Our target is a PEP-CTERM sorting domain-containing protein from Pseudoduganella, possibly just one domain of it.

Target sequence: MNVQVAANTRVTVTFDASIDVATTVGLDAAGNAERAMGRILMAFDGLDADGAWVIDEQFQELVAGYRVDNAGNVLGDTLHWDGQLSVSFANWTGSDTVATLYSEGVIGGSSVVSAVPEPATYGMLLGGLALLGVAARRKKAAC

Starting nanobody, numbered sequentially along the chain: EVQLVESGGGVVQPGGSLRLSCVASRIDLSDNAMAWYRQTPGNQRDWLATISTSGRTHYADSVKGRFTVSRDNAKNTVYLQMNSLRPEDTALYYCRDFTSGYWGQGTLVTVSS

In silico complex, binder last:
């Protein structure tokens, strides 16, 4: 997304974000691990007063695998993060400029083939897809 | 302490190529945007190229199409491939980490016929 930044102005963008990742069975009978991953990244980049392309970035990543309980049962795992991502760009060039605000959500995972997830499990497996929908709660730029 | 070490500089004829390396220690380059600069005696450092953590690249007009920045996160290394070198590319070349603000010591490139 292109952002007009006025001369002698700093623009800060703050997003409230959350990541939910979950695994259901943890390991299959052959010992292959189930894995669920979610990552969100924010970046704000453009030309500075010295003519260099500068980048301010923040990201958060979660990876769920398996856990073992006290009885030795292999189980899925659930991880949650919520917080803020904040990135800034300062235009001290004396002229208006165009900077780039960039966001990226990545989901990934490997499932064990022999299990059919329950409806609630689909909600947790699809939590990575929901990252794109919930990670975009942006606050207005603070100037 | 963060340490950035450039290498791969040398003497090359006009039209030649060089690949510079920047190896980092005490930081994880997978989490850091990196840049290349160069400096001639008596002048400010000139920005050449920037690479983001996601692999997005930007180049100064003077080197666009001739220089390519890349990263190998497994080796914690950033590269600058320089093609079609010209005498005006003669300079001390630095890498920089935007997160920490650290600079390397530089590697000298001389383009001479």
């Amino acid at each position: 997304m292109n952002v007009q930044v006025a001369a002698n102005t700093r623009v800060t963008v703050t997003f409230d974000a959350s990541i939910d990742v979950a695994t259901t069975v943890g390991l299959d009978a052959a010992g292959n691990a189930e894995r669920a991953m979610g990552r969100i990244l924010m970046a704000f980049d453009g030309l500075d007063a010295d003519g260099a392309w500068v980048i301010d970035e923040q990201f958060q990543e979660l990876v769920a695998g398996y856990r073992v309980d006290n009885a030795g049962n292999v189980l899925g795992d659930t991880l949650h993060w919520d917080g803020q991502l904040s990135v800034s760009f300062a235009n001290w060039t004396g002229s208006d400029t165009v900077a780039t605000l960039y966001s990226e959500g990545v989901i990934g995972g490997s499932s064990v083939v022999s299990a059919v997830p329950e409806p609630a499990t689909y909600g947790m497996l699809l939590g990575g897809l929901a990252l794109l929908g919930v990670a975009a709660r942006r606050k207005k730029a603070a100037c | 302490e963060v340490q950035l070490v450039e290498s791969g500089g040398g003497v090359v004829q006009p039209g030649g190529s060089l690949r510079l390396s920047c190896v980092a220690s005490r930081i994880d380059l997978s989490d850091n945007a990196m840049a290349w600069y160069r400096q001639t005696p008596g002048n400010q450092r000139d920005w050449l190229a920037t690479i983001s953590t996601s692999g997005r690249t930007h180049y100064a007009d003077s080197v666009k199409g001739r220089f390519t920045v890349s990263r190998d996160n497994a080796k914690n290394t950033v590269y600058l491939q320089m093609n079609s070198l010209r005498p005006e590319d003669t300079a001390l070349y630095y890498c920089r980490d935007f997160t920490s603000g650290y600079w390397g010591q530089g590697t000298l490139v001389t383009v001479s016929s």

Every structure and binding outcome you meet here comes from computational prediction, not from measurement.

## Candidate 1

Given A33N+R56K, the model expects greatly diminished binding. In the parent, our starting nanobody, A33 of CDR1 rests against the target's I55. R56 of CDR2 forms a salt bridge with the target's D45 and lies against its Y102. The candidate has no reliable predicted placement, so we have no new contacts to inspect. Asparagine may be too large and polar beside an isoleucine, and lysine keeps arginine's charge but lacks its flat, hydrogen-bonding tip. Either could matter. We keep the parent.

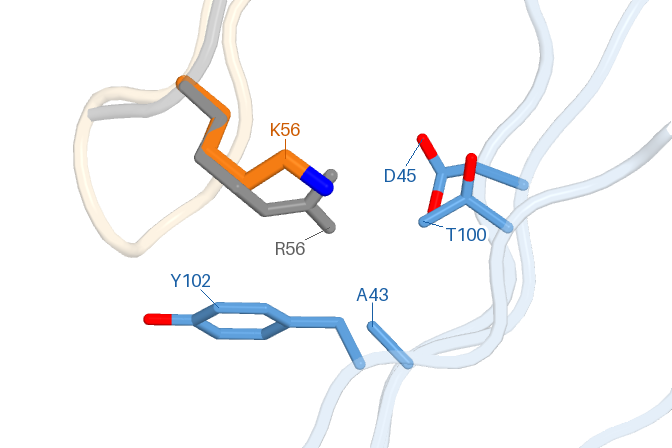
R56K, overlaid on the parent's pose near target A43, D45, T100 and Y102, with the old side chain gray, the new one orange and target residues blue. Here and below, any dashes link polar atoms that lie close in one sampled model; the text counts only contacts that most of the models share.

## Candidate 2

Against the parent, S54D+R56K+F98Y likely loses on binding, and by a wide margin. The binder's S54, in CDR2, only grazes the target's E57, Y102 and E104, while F98, in CDR3, leans on the target's V54. Again the model cannot place the candidate with confidence. An aspartate near those glutamates could be repelled, but we have also replaced the arginine that pairs with target D45 and added a hydroxyl to F98, so the cause stays open. The parent stays.

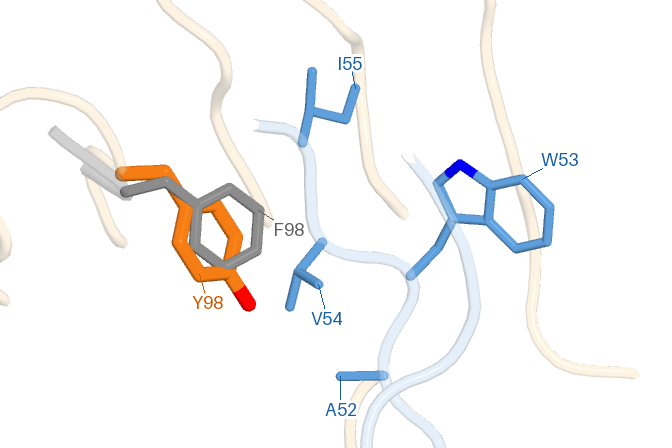
F98Y, overlaid on the parent's pose beside target A52, W53, V54 and I55.

## Candidate 3

Basically, D31N+T53D+S54R pushes predicted binding far downward. In the parent, D31 of CDR1 touches the target's F59, and T53 of CDR2 hydrogen-bonds to the target's E57 through both backbone and side chain. No dependable pose emerges for the candidate. We might suspect the aspartate, which puts negative charge where threonine partnered a glutamate, though the bulky arginine replacing S54 could also be hard to fit. Nothing is carried forward.

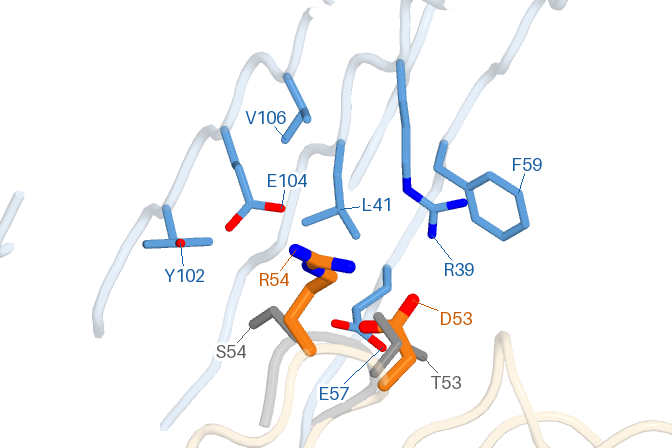
T53D and S54R, overlaid on the parent's pose near target R39, L41, E57, F59, Y102 and E104.

## Candidate 4

The variant D31N+T53I+R56Q gives a large predicted loss of affinity. This time we can see the new contacts. The binder's N31 still touches target F59. Its I53 keeps the backbone hydrogen bond to target E57 and reaches target L41, but has no hydroxyl for the side-chain bond. Its Q56 makes no lasting contact, so the salt bridge to target D45 is gone. Giving up polar partners for these acidic residues plausibly costs more than the new hydrophobic contact returns. We stay with the parent.

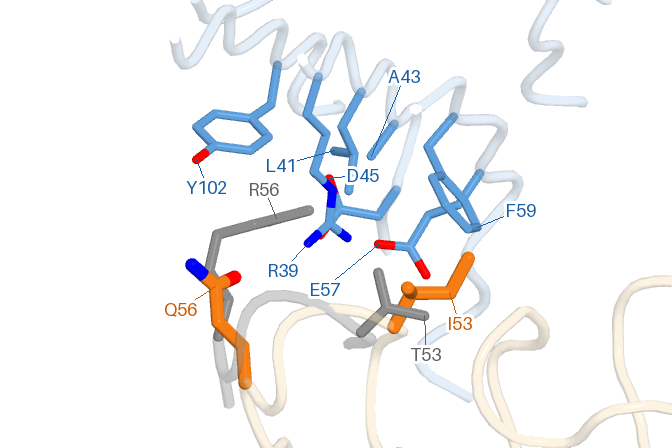
T53I and R56Q, with target L41, A43, D45, E57, F59 and Y102.

## Candidate 5

Now a note on D31N+F98Q+S100D: predicted binding goes up. The binder's F98 simply lay against target V54. Q98 keeps that contact and adds hydrogen bonds to the backbone of target W53 and I55. Those residues lie in a strand, and a glutamine amide suits a strand's exposed backbone groups in a way a phenyl ring cannot.

Meanwhile, the binder's N31 lets go of target F59, and D100 in CDR3, like the serine before it, has no persistent partner. In CDR2, S52 now meets target I55 and bonds to target E57, and the backbone of S54 bonds to that glutamate too, though T53 no longer presses against it. Glutamine is the tempting explanation, but it is not tested alone. All three changes enter the new parent.

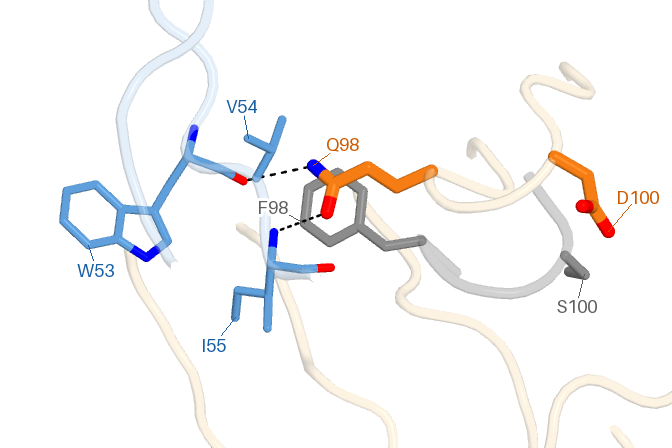
F98Q and S100D, with target W53, V54 and I55.

## Candidate 6

Given S52G+S54N, the model expects improved binding. Both of these CDR2 serines hydrogen-bonded to the target's E57. Now G52 only brushes target I55 and E57, while N54 turns to target L41 and E104, hydrogen-bonding to the latter. The binder's T53 settles against target E57 again, and its R56 loses a salt bridge to that residue. Asparagine's longer reach may help, but with so much surrendered, the contacts do not clearly explain the gain. This candidate becomes the parent.

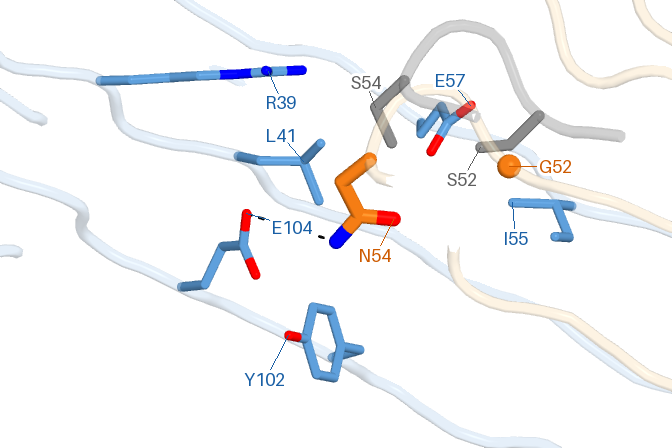
S52G and S54N, with target R39, L41, I55, E57, Y102 and E104.

## Candidate 7

Against the parent, G52S+T53R+T99L likely wins on binding. The binder moves somewhat on the target. Its restored S52 again lies against target I55 and bonds to target E57. Where T53 engaged that same glutamate, R53 forms a salt bridge with target D56, bonds to the backbone of target E57 and S86, and runs alongside target Q58. A long, positive side chain seems well suited to this acidic strand.

In CDR3, T99 had no regular partner, whereas L99 hydrogen-bonds to target R10 and W92. Notice that these bonds use its backbone, so they may reflect loop placement more than leucine chemistry. The binder's N54 leaves target E104 for E57, and its R56 leaves target Y102. We cannot divide the credit, and we carry all three changes forward.

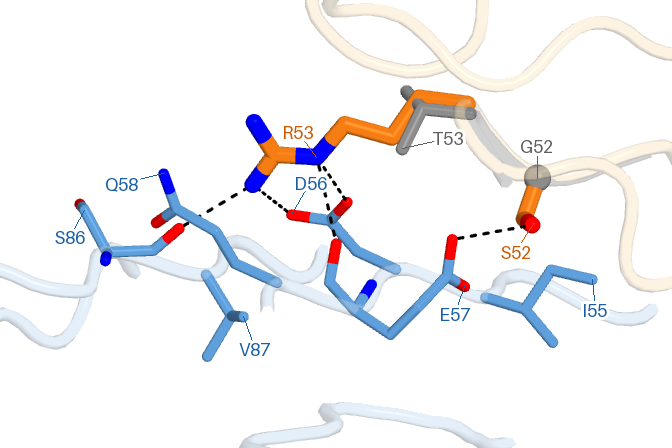
G52S and T53R, with the earlier binder overlaid on the new pose beside target I55, D56, E57, Q58, S86 and V87.

## Candidate 8

Basically, T50I+I51L+G55A drives predicted binding sharply downward. All three sit in CDR2. The binder's T50 hydrogen-bonded to the backbone of target W53 and nestled against that tryptophan and target I55. Isoleucine cannot make that side-chain bond, and we find I50 against target D56 and E57 in a different pose altogether. The binder's L51 loses a faint contact with target I55, and neither G55 nor A55 holds the target. The missing hydroxyl is a reasonable suspect, although replacing glycine could also strain the loop. The parent stands.

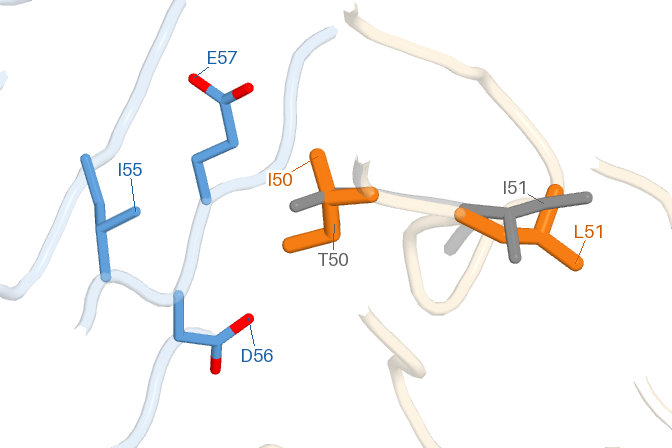
T50I and I51L, with the earlier binder overlaid on the new pose near target I55, D56 and E57.

## Candidate 9

For the variant S52L+L99W+D100N, we get a steep predicted loss of affinity. In the current parent, the binder's D100 has found partners: a salt bridge to target R10 and a backbone hydrogen bond to target K139. Asparagine removes that charge, leucine removes the S52 hydroxyl that bonds to target E57, and tryptophan adds bulk where the L99 backbone meets the target. The candidate's placement is too uncertain to tell us which matters. We keep the parent.

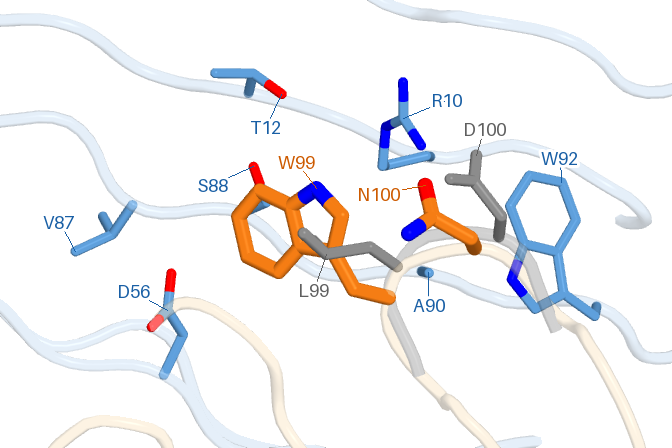
L99W and D100N, overlaid on the parent's pose near target R10, V87, S88, A90 and W92.

## Candidate 10

A note on I51E+H58Y+D100N: predicted binding goes down a long way. The binder's Y58, in CDR2, covers target W53 and I55 just as histidine did. Its E51 loses isoleucine's light touch on target I55, and its N100 holds target R10 by a hydrogen bond in place of the salt bridge. Elsewhere, binder N54 loses bonds to target E57, and binder R56 loses target D45. Weaker charge pairing may explain this, as may a charge at position 51, which usually points into a nanobody's core. None of these changes is kept.

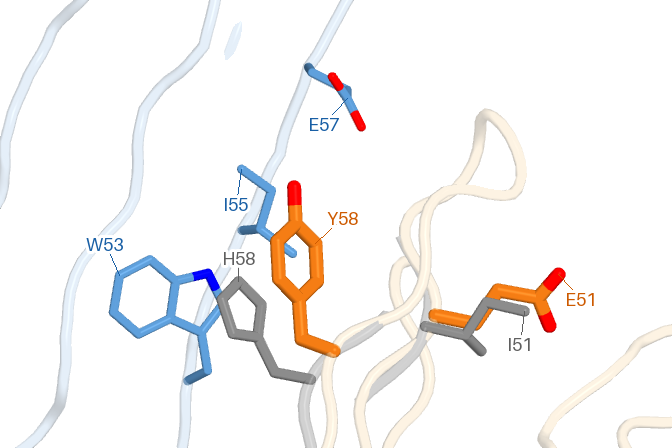
I51E and H58Y, with target W53, I55 and E57.

## Candidate 11

Given Q98V+D100E, the model expects much weaker binding. It offers no trustworthy pose. Valine lacks the amide with which the binder's Q98 bonds to the backbone of target W53 and I55. Glutamate keeps the charge that pairs D100 with target R10, but carries it farther out. So preserving that charge is not enough here, though we cannot say whether the extra length itself hurts. The parent is unchanged.

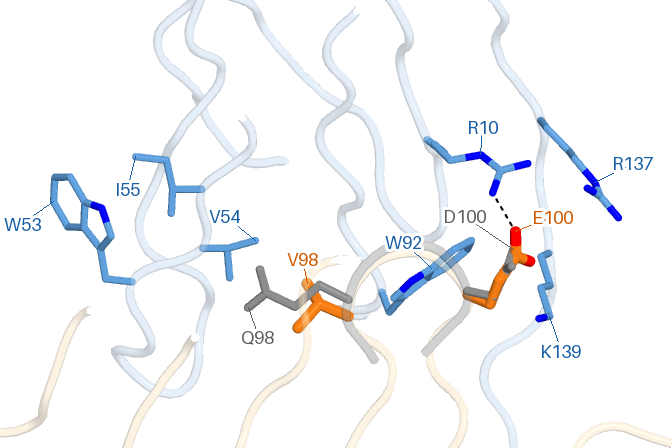
Q98V and D100E, with target R10, W53, V54, I55, W92 and K139.

## Candidate 12

Against the parent, R56K+D100V likely loses heavily on binding. By now the binder's R56 forms salt bridges with target D45 and E57, bonds to the backbone of target D56, and lies along target I55. Lysine probably cannot span that network, and valine cannot pair with target R10 as D100 does. This remains inference, because the model finds no convincing placement. We keep the parent.

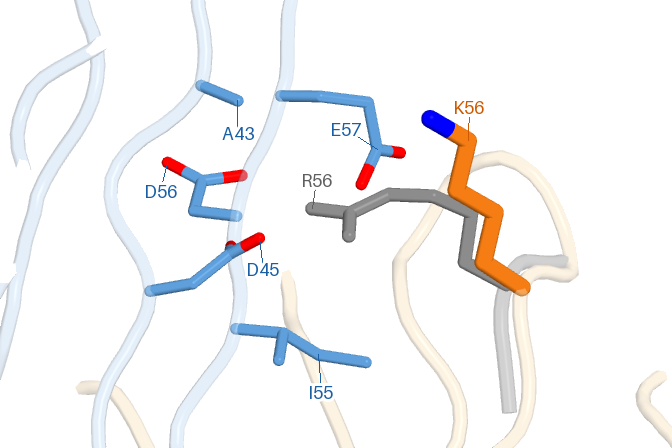
R56K, overlaid on the parent's pose near target A43, D45, I55, D56 and E57.

## Candidate 13

Basically, R56K+H58E+D100Q sends predicted binding well downward. Here we do see the lysine: the binder's K56 touches target I55 but makes none of arginine's salt bridges. Its E58 still lies against target W53 and I55, while bringing negative charge toward an acidic surface. Its Q100 only hydrogen-bonds to target R10. Binder S52 and N54 also lose bonds to target E57. Charge pairing has unravelled in both loops, which plausibly accounts for the drop. The parent stays.

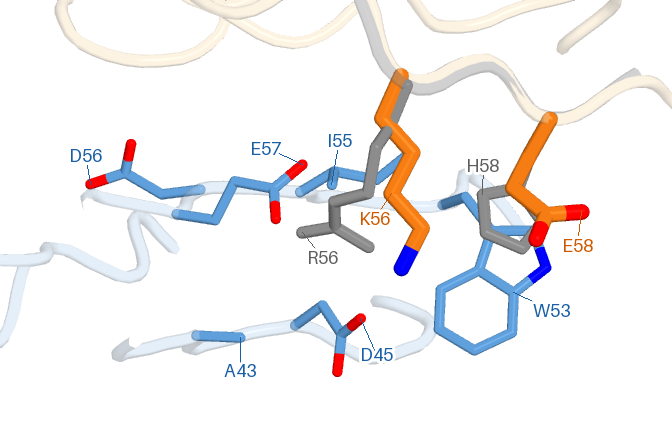
R56K and H58E, with target D45, W53, I55, D56 and E57.

## Candidate 14

The variant N54S+Q98Y+D100L brings a large predicted loss of affinity. The binder's S54 still bonds to target E57, but gives up asparagine's bond to that residue's backbone and its contact with target F59. Its Y98 keeps target V54 and the bond to the W53 backbone, yet loses the bonds to target I55 and W92. Its L100 has no lasting partner.

The binder also slides. R53 trades its links to target D56 and S86 for contacts at target E57 and F59, and R56 moves from target I55 to Y102. Weakened anchoring by CDR3 may allow that drift. We retain the parent.

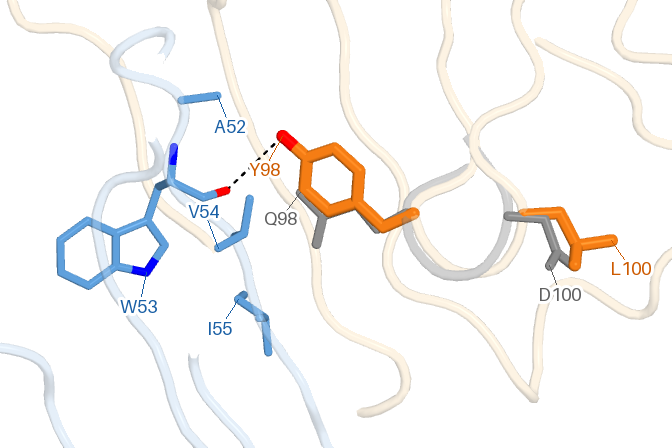
Q98Y and D100L, with the earlier binder overlaid on the new pose beside target A52, W53, V54 and I55.

## Candidate 15

A note on H58D+L99F+D100N: predicted binding falls substantially. The binder's shorter D58 keeps target W53 but no longer reaches I55. Its F99 gains side-chain contact with target R10 and S88 and keeps the backbone bond to R10, but loses the one to target W92. Its N100 merely skims target R10 and W92. Binder T50, N54 and R56 each give up a contact too, including the salt bridge to target D45. The added aromatic surface apparently cannot make up for all this. The parent stands.

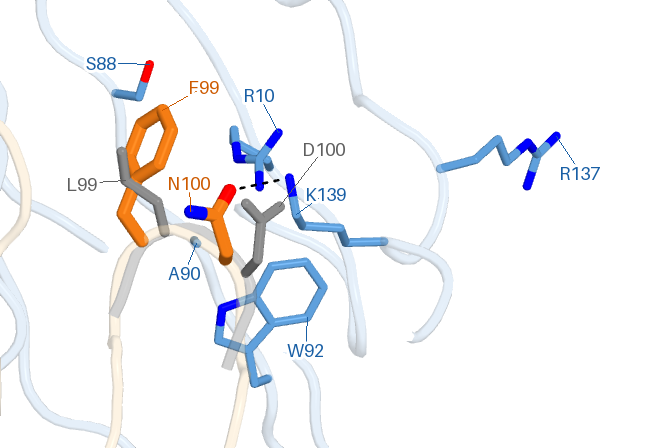
L99F and D100N, with target R10, S88, A90, W92 and K139.

## What this target asks of a binder

Our best design is candidate 7, which differs from the start by D31N+T53R+S54N+F98Q+T99L+S100D. Its interface is modelled with confidence, and it is predicted to bind far better than the starting nanobody.

Its sequence: EVQLVESGGGVVQPGGSLRLSCVASRIDLSNNAMAWYRQTPGNQRDWLATISRNGRTHYADSVKGRFTVSRDNAKNTVYLQMNSLRPEDTALYYCRDQLDGYWGQGTLVTVSS

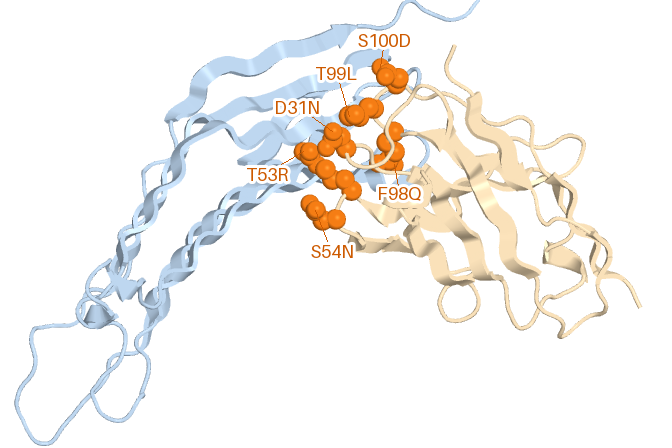
The whole final complex, with the target pale blue, the binder pale orange and side chains that differ from the start as orange spheres.

The predictions favor a binder that follows the target's strand from A52 to F59. On its hydrophobic stretch, the binder's framework W47 and CDR2 H58 supply rings against target W53. The binder's T50 and Q98 supply polar side chains that bond to the strand's backbone while touching its nonpolar side chains.

For the target's acidic residues, the predictions favor arginines and compact hydrogen-bond donors: binder R53 for target D56, binder R56 for target D45 and E57, and binder S52 and N54 around target E57. In CDR3, they favor the opposite charge, with D100 facing target R10 and the L99 backbone held against target R10 and W92.

As for what to avoid, every candidate that replaces the binder's R56 or D100 is predicted to bind much worse, even when the charge is preserved. So is every candidate that adds an acidic residue to CDR2, or puts a purely hydrophobic side chain in place of T50, S52 or Q98. These changes always come in combination, so take them as patterns in the predictions, with the cost of each one still unknown.